# Tuning a helical minibinder against NusG

The starting design is a 66-residue minibinder whose two helices, joined by a short loop, lie against the strands and loops of its target, the transcription termination/antitermination protein NusG from Candidatus Saccharibacteria.

Target sequence: MAVNRYDDTLQWYTVSTYSGYEDKVAESIKQRLDSAEFEGKILDAIVPKEKQIEIKNGKRKIVDRKIFQGYVLVQMRLSDETWYIIRNTPGVTGFVGTGTQPTPVSEKEINKIKKRMGVEDPKYSVNYALNEVIAITDGPFKGFEGTIAEIDSSKGKLRVMVSMFGRETPVELDALQVKKID

Starting binder sequence: SKELRKKILEKEADEELQKFLDNFAAESSRNFENGELTDEVKAKMRKRLDDYGDRFEARMEEIRSQ

The two are predicted to dock like this:
């Protein structure tokens, strides 16, 4: 038996899901938006994603990456009816809030999320640190090792001090051409 | 002196190696950016690097044996 508060204002609420169910939950909720039962009560359901550049098989591609894994944002008026419908959607584990009370997401936080979804330039997903020792796996320097001196995340480039013939030489490499030694 | 001459020759060999490596790294970067770093180009460039390394080591041994 649900114990809910009534809030007739349209607010965004955070709905938790099983990992991997986010898109399915959002789609299930969206399919119900056209129903007369929910007219004006549940308006939107989104899985916030931001664009990133991934390098796979030597190619750059733009992918959407979930900003919050395990969560869906739902725009709705809070009532016993809307609470019950969302809570019983397959894959939903609950609302984010205090106890059994959903806590709305502030307008400032929603605007920050929307900005990340639609405005920011994509970044490379580069998982290296300065001074990290790496092995070179591709190109004419394959088999040599080096230490990362600079990282350019916007271009996916590394400047590496490579040990060759008893000397260290700066070499510009693509993140695709190296791997972690550990 | 004999020891000073060795140091001068070693310094000259090191400077030549540095110039070679700098030019080689720049060529590798250009070929990668232009999509021209094919398996054939990688192999040819690697052979040039290895051949230079062998000549450099031989030169250093000759200088040290004087």
């Amino acid at each position: 038996m649900a114990v809910n508060r009534y809030d007739d204002t349209l607010q965004w609420y955070t709905v938790s899901t099983y990992s991997g169910y986010e898109d399915k939950v959002a789609e299930s909720i969206k399919q119900r938006l056209d129903s007369a039962e929910f007219e004006g009560k549940i308006l939107d359901a989104i899985v916030p994603k931001e664009k990133q550049i991934e390098i796979k098989n030597g190619k750059r591609k733009i992918v959407d990456r979930k900003i919050f894994q395990g969560y869906v944002l739902v725009q709705m008026r809070l009532s016993d009816e809307t609470w019950y419908i969302i809570r019983n959607t397959p894959g939903v584990t609950g609302f984010v809030g205090t106890g059994t009370q959903p806590t709305p997401v502030s307008e400032k936080e929603i605007n920050k999320i929307k900005k990340r979804m639609g405005v920011e330039d994509p970044k490379y997903s580069v998982n290296y640190a300065l001074n990290e020792v790496i092995a070179i796996t591709d190109g004419p320097f394959k088999g040599f090792e080096g230490t990362i001196a600079e990282i350019d995340s916007s271009k996916g480039k590394l400047r590496v001090m490579v040990s060759m013939f008893g000397r260290e030489t700066p070499v510009e490499l693509d993140a695709l051409q190296v791997k972690k030694i550990d | 002196s004999k020891e000073l001459r060795k140091k001068i020759l070693e310094k000259e060999a090191d400077e030549e190696l540095q110039k070679f490596l700098d030019n080689f790294a720049a060529e590798s970067s250009r070929n990668f950016e232009n999509g021209e770093l094919t398996d054939e180009v990688k192999a040819k460039m690697r052979k040039r690097l290895d051949d230079y390394g062998d000549r450099f080591e031989a030169r250093m041994e000759e200088i040290r044996s004087q």

The binder's Phe24, Ser28, Leu37 and Met45 gather around Pro140 in one target loop, while its Leu17, Leu21 and Leu49 meet Phe165 in another. Polar contacts flank these nonpolar patches: binder Asp14 and Gln18 engage target Arg167, and binder Lys42 and Arg46 reach the Pro140 loop. All structures and outcomes here come from computational prediction, with nothing measured at the bench.

## 1. Met45Tyr

Met45, on the binder's second helix, rests against target Pro140. Relative to the starting design, Met45Tyr is predicted to bind worse. The model cannot place this design reliably, so there are no new contacts to inspect. A rigid aromatic ring may fit poorly where flexible methionine can bend around the proline.

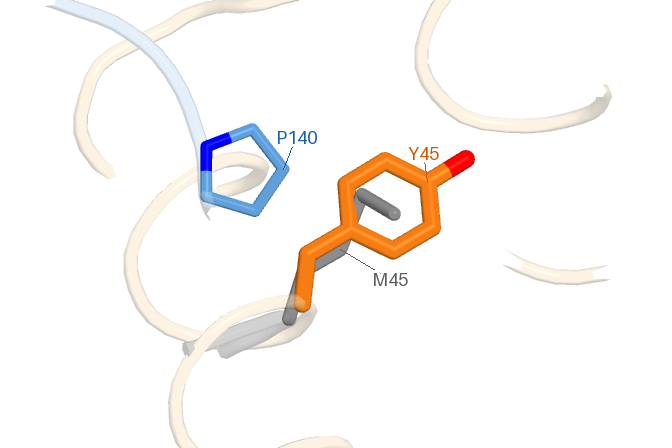
Met45Tyr beside target Pro140, with the old side chain in gray, the new one in orange and the target in blue. The close-ups each come from a single predicted structure, whose polar contacts are dashed; some don't hold up in repeat predictions, and the text doesn't count them.

## 2. Gly53Tyr

Gly53, further along the second helix, only grazes target Phe165. Predicted binding after Gly53Tyr is about the same. The tyrosine does lie against Phe165, but the fuller contact may just offset the cost of accommodating a large ring. Glycine stays.

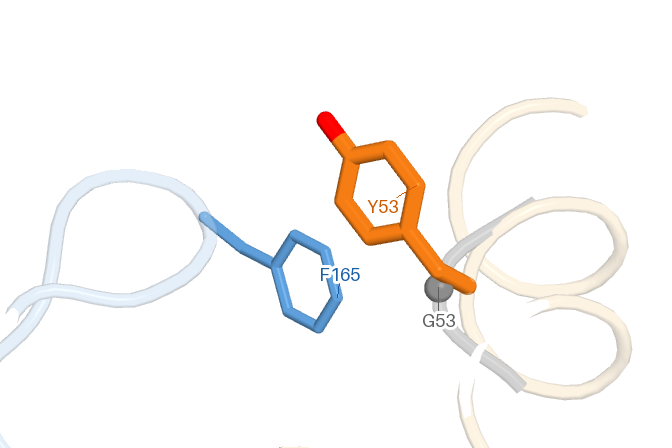
Gly53Tyr beside target Phe165.

## 3. Leu21Lys

Leu21, on the binder's first helix, touches target Met164, Phe165 and Thr169. Leu21Lys is expected to leave the design a weaker binder. Lysine keeps contact with Met164 and Thr169 and hydrogen bonds to the latter, but no longer reaches Phe165. The hydrogen bond probably cannot repay the cost of bringing a charge into largely nonpolar surroundings.

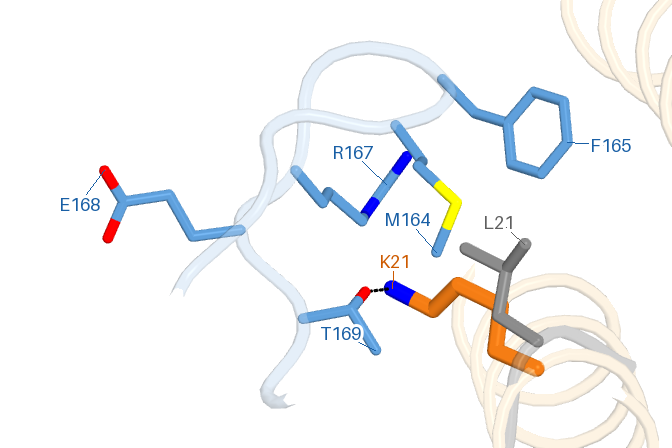
Leu21Lys with target Met164, Phe165, Arg167, Glu168 and Thr169.

## 4. Leu49Val

From the second helix, Leu49 spans target Phe144 and Phe165. Compared with the starting design, still the best so far, Leu49Val is predicted to bind worse. Valine retains Phe165 but loses Phe144, which suggests that it is too short to bridge the rings. Its lower helix propensity may add to the cost.

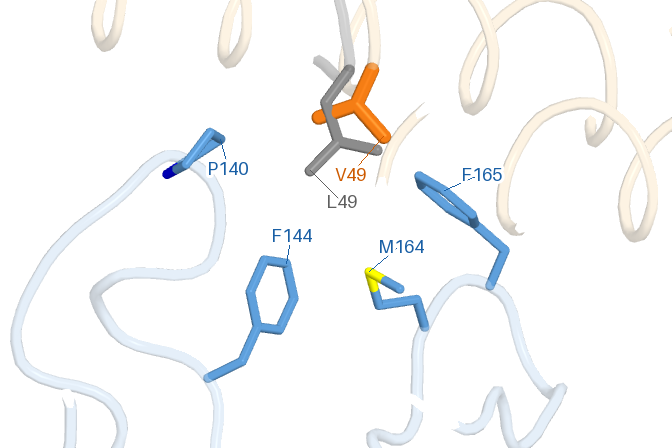
Leu49Val among target Pro140, Phe144, Met164 and Phe165.

## 5. Leu21Met

This design returns to binder Leu21 and its contacts with target Met164, Phe165 and Thr169. Modelled binding after Leu21Met is essentially unchanged, so leucine stays.

Methionine keeps Met164 and Thr169 and trades Phe165 for target Phe141. Binder Leu49 also picks up Phe141, while binder Arg64 comes near the similarly charged target Arg167. Since methionine gives up Phe165 without a net penalty, charge looks like the better explanation for the lysine result.

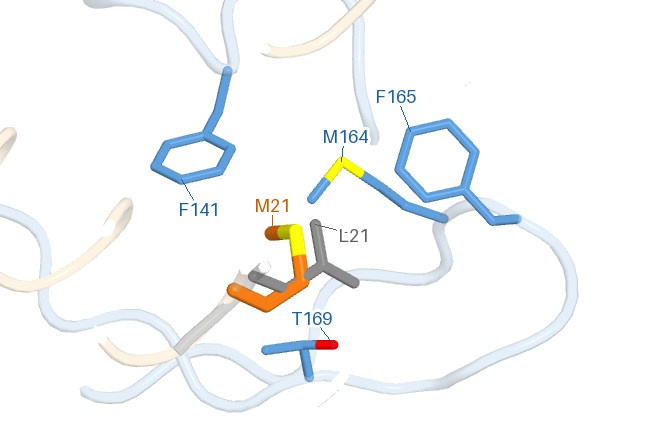
Leu21Met with target Phe141, Met164, Phe165 and Thr169.

## 6. Ala25Val

Ala25, on the first helix, faces Val171 in a target strand. Ala25Val is predicted to give a roughly equal binder and is not carried forward. Valine keeps that contact and also reaches target Phe141. The added nonpolar contact may be balanced by valine's poorer fit to a helical backbone.

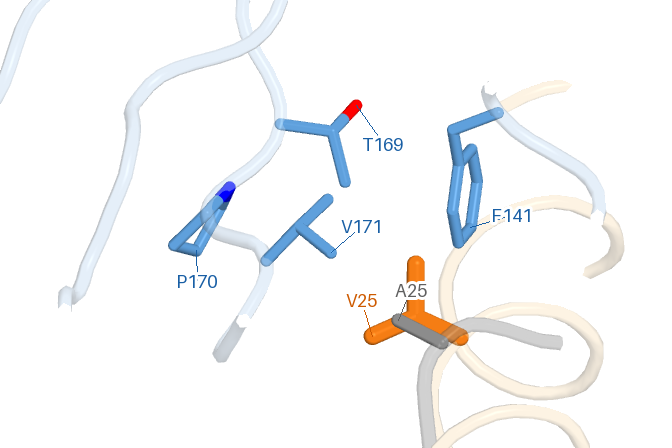
Ala25Val near target Phe141, Thr169, Pro170 and Val171.

## 7. Gly53Leu

Binder Gly53 skims target Phe165 and lies one helical turn from binder Leu49. Against the best design so far, Gly53Leu is expected to bind worse. The new leucine meets Phe165, but Leu49 loses its own contact with that ring. The added side chain seems to displace a more useful interaction.

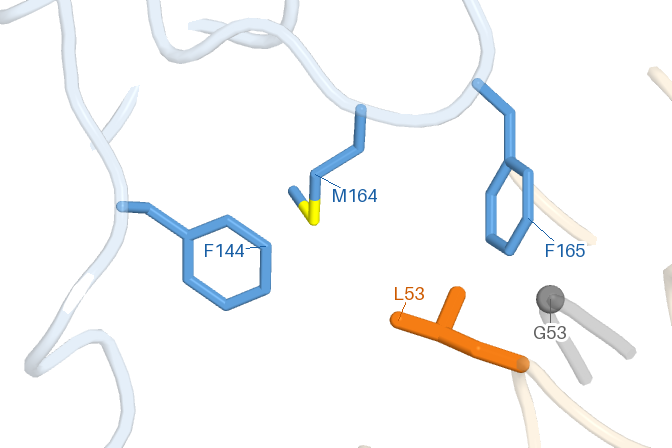
Gly53Leu with target Phe144, Met164 and Phe165.

## 8. Arg46Gln

Arg46, on the second helix, hydrogen bonds to the backbone of target Lys142. Computed binding after Arg46Gln is weaker. Glutamine also bonds to that backbone, so the contacts do not explain the difference. Arginine's longer reach or positive charge may matter.

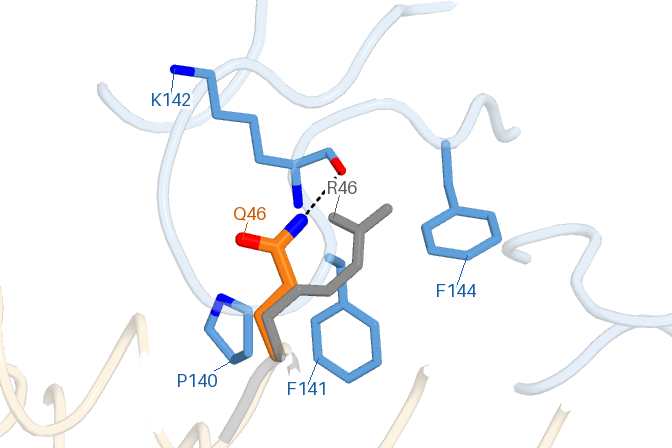
Arg46Gln beside target Pro140, Phe141, Lys142 and Phe144.

## 9. Leu21Tyr + Leu37Phe

Binder Leu21 sits against target Met164, Phe165 and Thr169, and Leu37, in the binder's loop, leans on target Pro140. Leu21Tyr + Leu37Phe is predicted to leave a far weaker binder. No dependable bound arrangement emerges. Larger rings could crowd both nonpolar patches, but the loss cannot be assigned to either substitution alone.

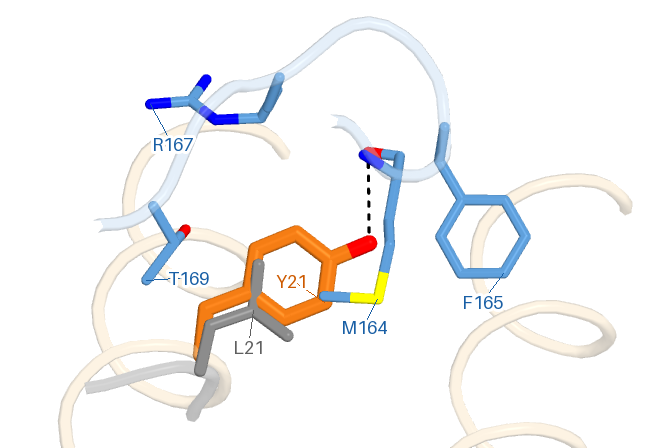
Leu21Tyr with target Met164, Phe165, Arg167 and Thr169.

## 10. Phe24Trp

Phe24, on the first helix, covers target Pro140 and Phe141. Relative to the best design so far, Phe24Trp is predicted to bind worse. Tryptophan touches the same residues, and binder Asp14 adds close contact with target Arg167, so no lost interaction accounts for the result. The bulkier indole may fit this loop less neatly than a phenyl ring.

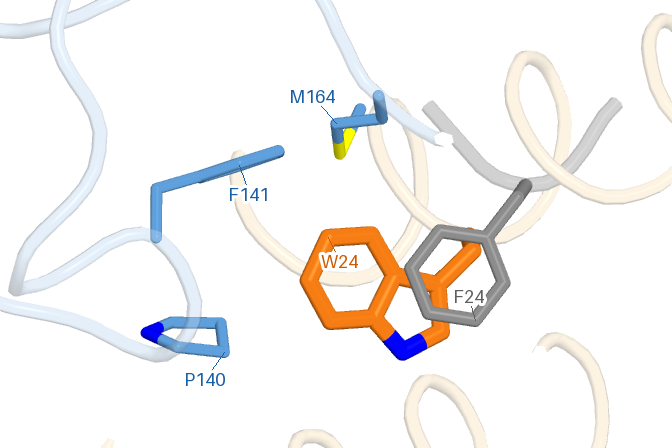
Phe24Trp near target Pro140, Phe141 and Met164.

## 11. Gly53Ile

Binder Gly53, with its glancing contact on target Phe165, now takes a beta-branched side chain. Binding after Gly53Ile is predicted to be weaker. As with leucine, the new residue contacts Phe165 while binder Leu49 lets go of it. Tyrosine left that contact intact and was tolerated, so the likely problem is competition with Leu49 more than size itself.

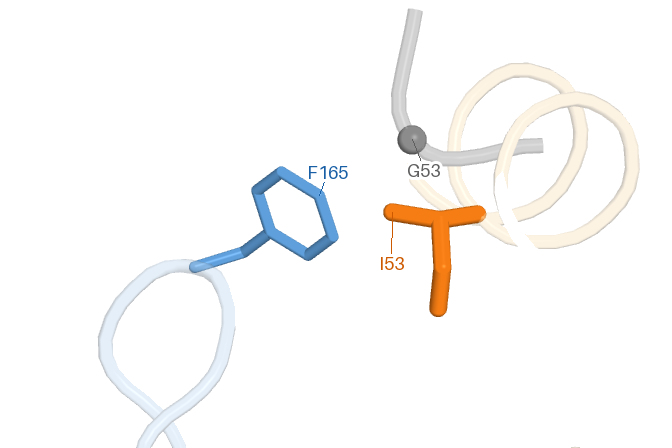
Gly53Ile beside target Phe165.

## 12. Lys42Ala

Lys42, early in the second helix, forms a salt bridge with target Asp138 and touches target Gly139. Lys42Ala is expected to make a stronger binder than the starting design, and it becomes the best design so far.

Alanine gives up the salt bridge but keeps Gly139, which binder Leu37 now reaches too. Binder Glu33 and Asp39 come near target Asp174 and Asp138, respectively, pairings of like charge that would normally be unfavorable. A plausible reading is that a small, helix-friendly residue lets the binder settle against the loop, while an exposed salt bridge contributes little.

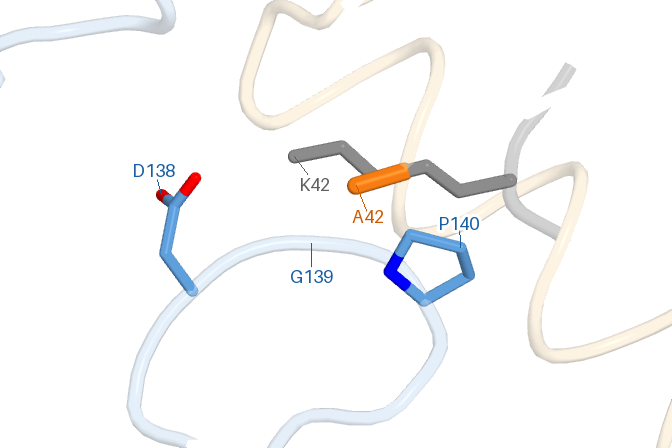
Lys42Ala against target Asp138, Gly139 and Pro140.

## 13. Ser28Met

With Lys42Ala in place, Ser28 on the first helix touches target Pro140. Compared with that design, Ser28Met is predicted to bind worse. Methionine keeps Pro140 and extends to target Phe141 and Leu173, and binder Asp39 is no longer close to target Asp138. These changes look favorable and do not explain the outcome. The longer side chain may prop the surfaces apart.

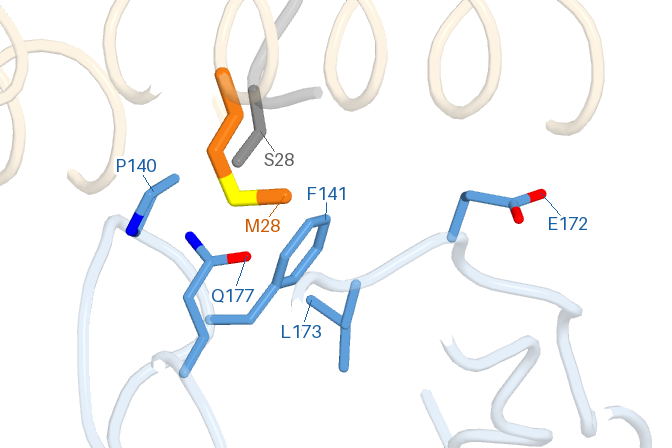
Ser28Met among target Pro140, Phe141, Glu172, Leu173 and Gln177.

## 14. Phe32Leu + Phe56His

In the Lys42Ala design, Phe32 near the end of the first helix contacts target Ile55, Arg60, Asp174 and Gln177, while Phe56 on the second helix meets target Phe165. Predicted binding after Phe32Leu + Phe56His is stronger, and both substitutions are carried forward.

Leu32 rests on target Leu173, and His56 makes no lasting contact with the target. Binder Gln18 now hydrogen bonds to and lies along target Arg167, and binder Ser28 gains target Phe141. In exchange, binder Asp14 loses its salt bridge to Arg167, and binder Leu21 and Ala25 lose target Thr169 and Val171, respectively. Pairing leucine with leucine makes chemical sense, but the interface shifts broadly and neither substitution can be credited separately.

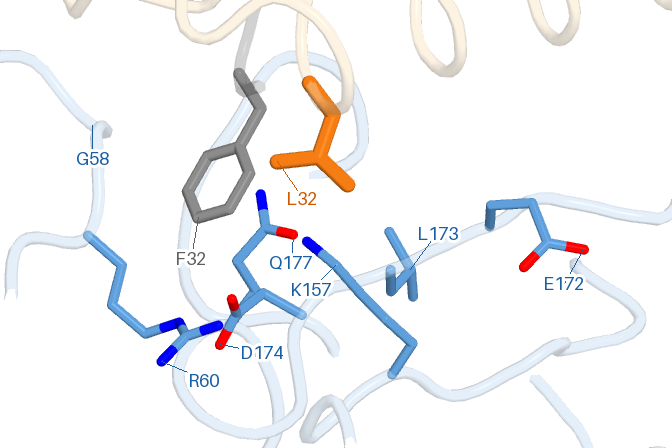
Phe32Leu with nearby target residues, including Arg60, Leu173, Asp174 and Gln177.

## 15. Leu32Met

The binder's new Leu32 touches target Leu173. Leu32Met is modelled as an about equally good binder, so leucine is retained. Methionine keeps Leu173 and adds target Glu172, and binder Leu21 regains target Thr169. Either medium-sized nonpolar side chain appears able to cover this strand.

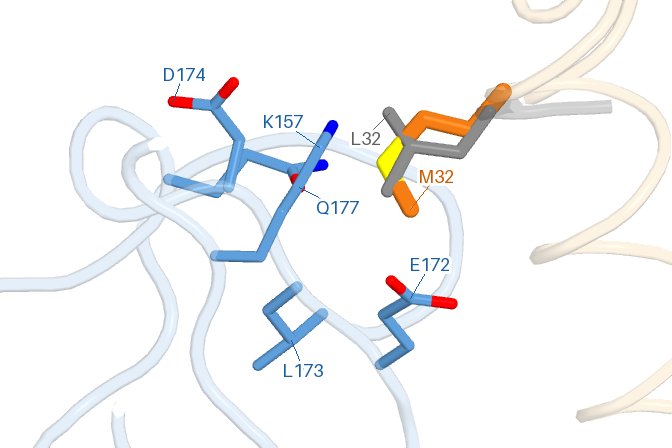
Leu32Met near target Lys157, Glu172, Leu173, Asp174 and Gln177.

## 16. Asn23Glu + Glu33Asp

Asn23 and Glu33 both lie on the first helix, and neither has a persistent target contact. Relative to the best design so far, Asn23Glu + Glu33Asp is expected to bind about the same, and the pair is not kept. Glu23 remains unengaged, while Asp33 forms a salt bridge with target Lys157 but also approaches target Glu172. Attraction and repulsion may roughly cancel.

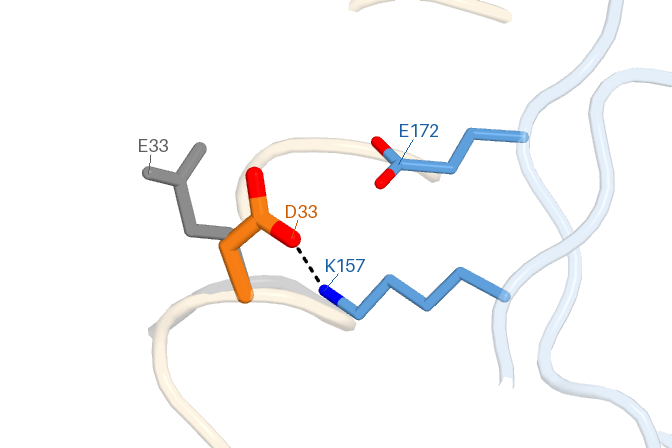
Glu33Asp with target Lys157 and Glu172.

## The resulting design

The best design overall is Phe32Leu + Lys42Ala + Phe56His, from design 14. It is predicted to bind far better than the starting design, and its interface is modelled with confidence.

Final binder sequence: SKELRKKILEKEADEELQKFLDNFAAESSRNLENGELTDEVAAKMRKRLDDYGDRHEARMEEIRSQ

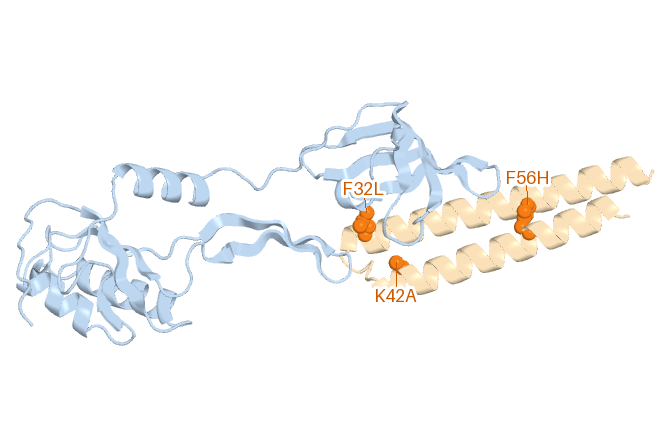
The whole final complex, with the target in pale blue, the binder in pale orange and the side chains that differ from the start as orange spheres.

## What this target wants from a binder

The predictions favor closely fitted nonpolar side chains over two neighboring patches. Binder Phe24, Leu37, Ala42 and Met45 surround target Pro140, while binder Leu17, Leu21 and Leu49 cover target Phe165. Position 21 accepts leucine or methionine, and position 49 appears to need leucine's reach. Beside the Pro140 loop, small residues are favored: alanine at 42 and serine at 28. Leucine or methionine at 32 suits target Leu173, although leucine's gain is seen only together with His56.

Among polar contacts, the predictions favor keeping binder Arg46 against the target's loop backbone, and the best design also has binder Gln18 bonded to target Arg167. The starting salt bridges appear dispensable.

The changes to avoid are lysine at binder position 21, larger aromatics at 24 or 45, aromatics at 21 and 37 together, a long side chain at 28, and branched aliphatic residues at 53 that compete with Leu49. On this surface, extra contacts alone are a poor guide to stronger predicted binding.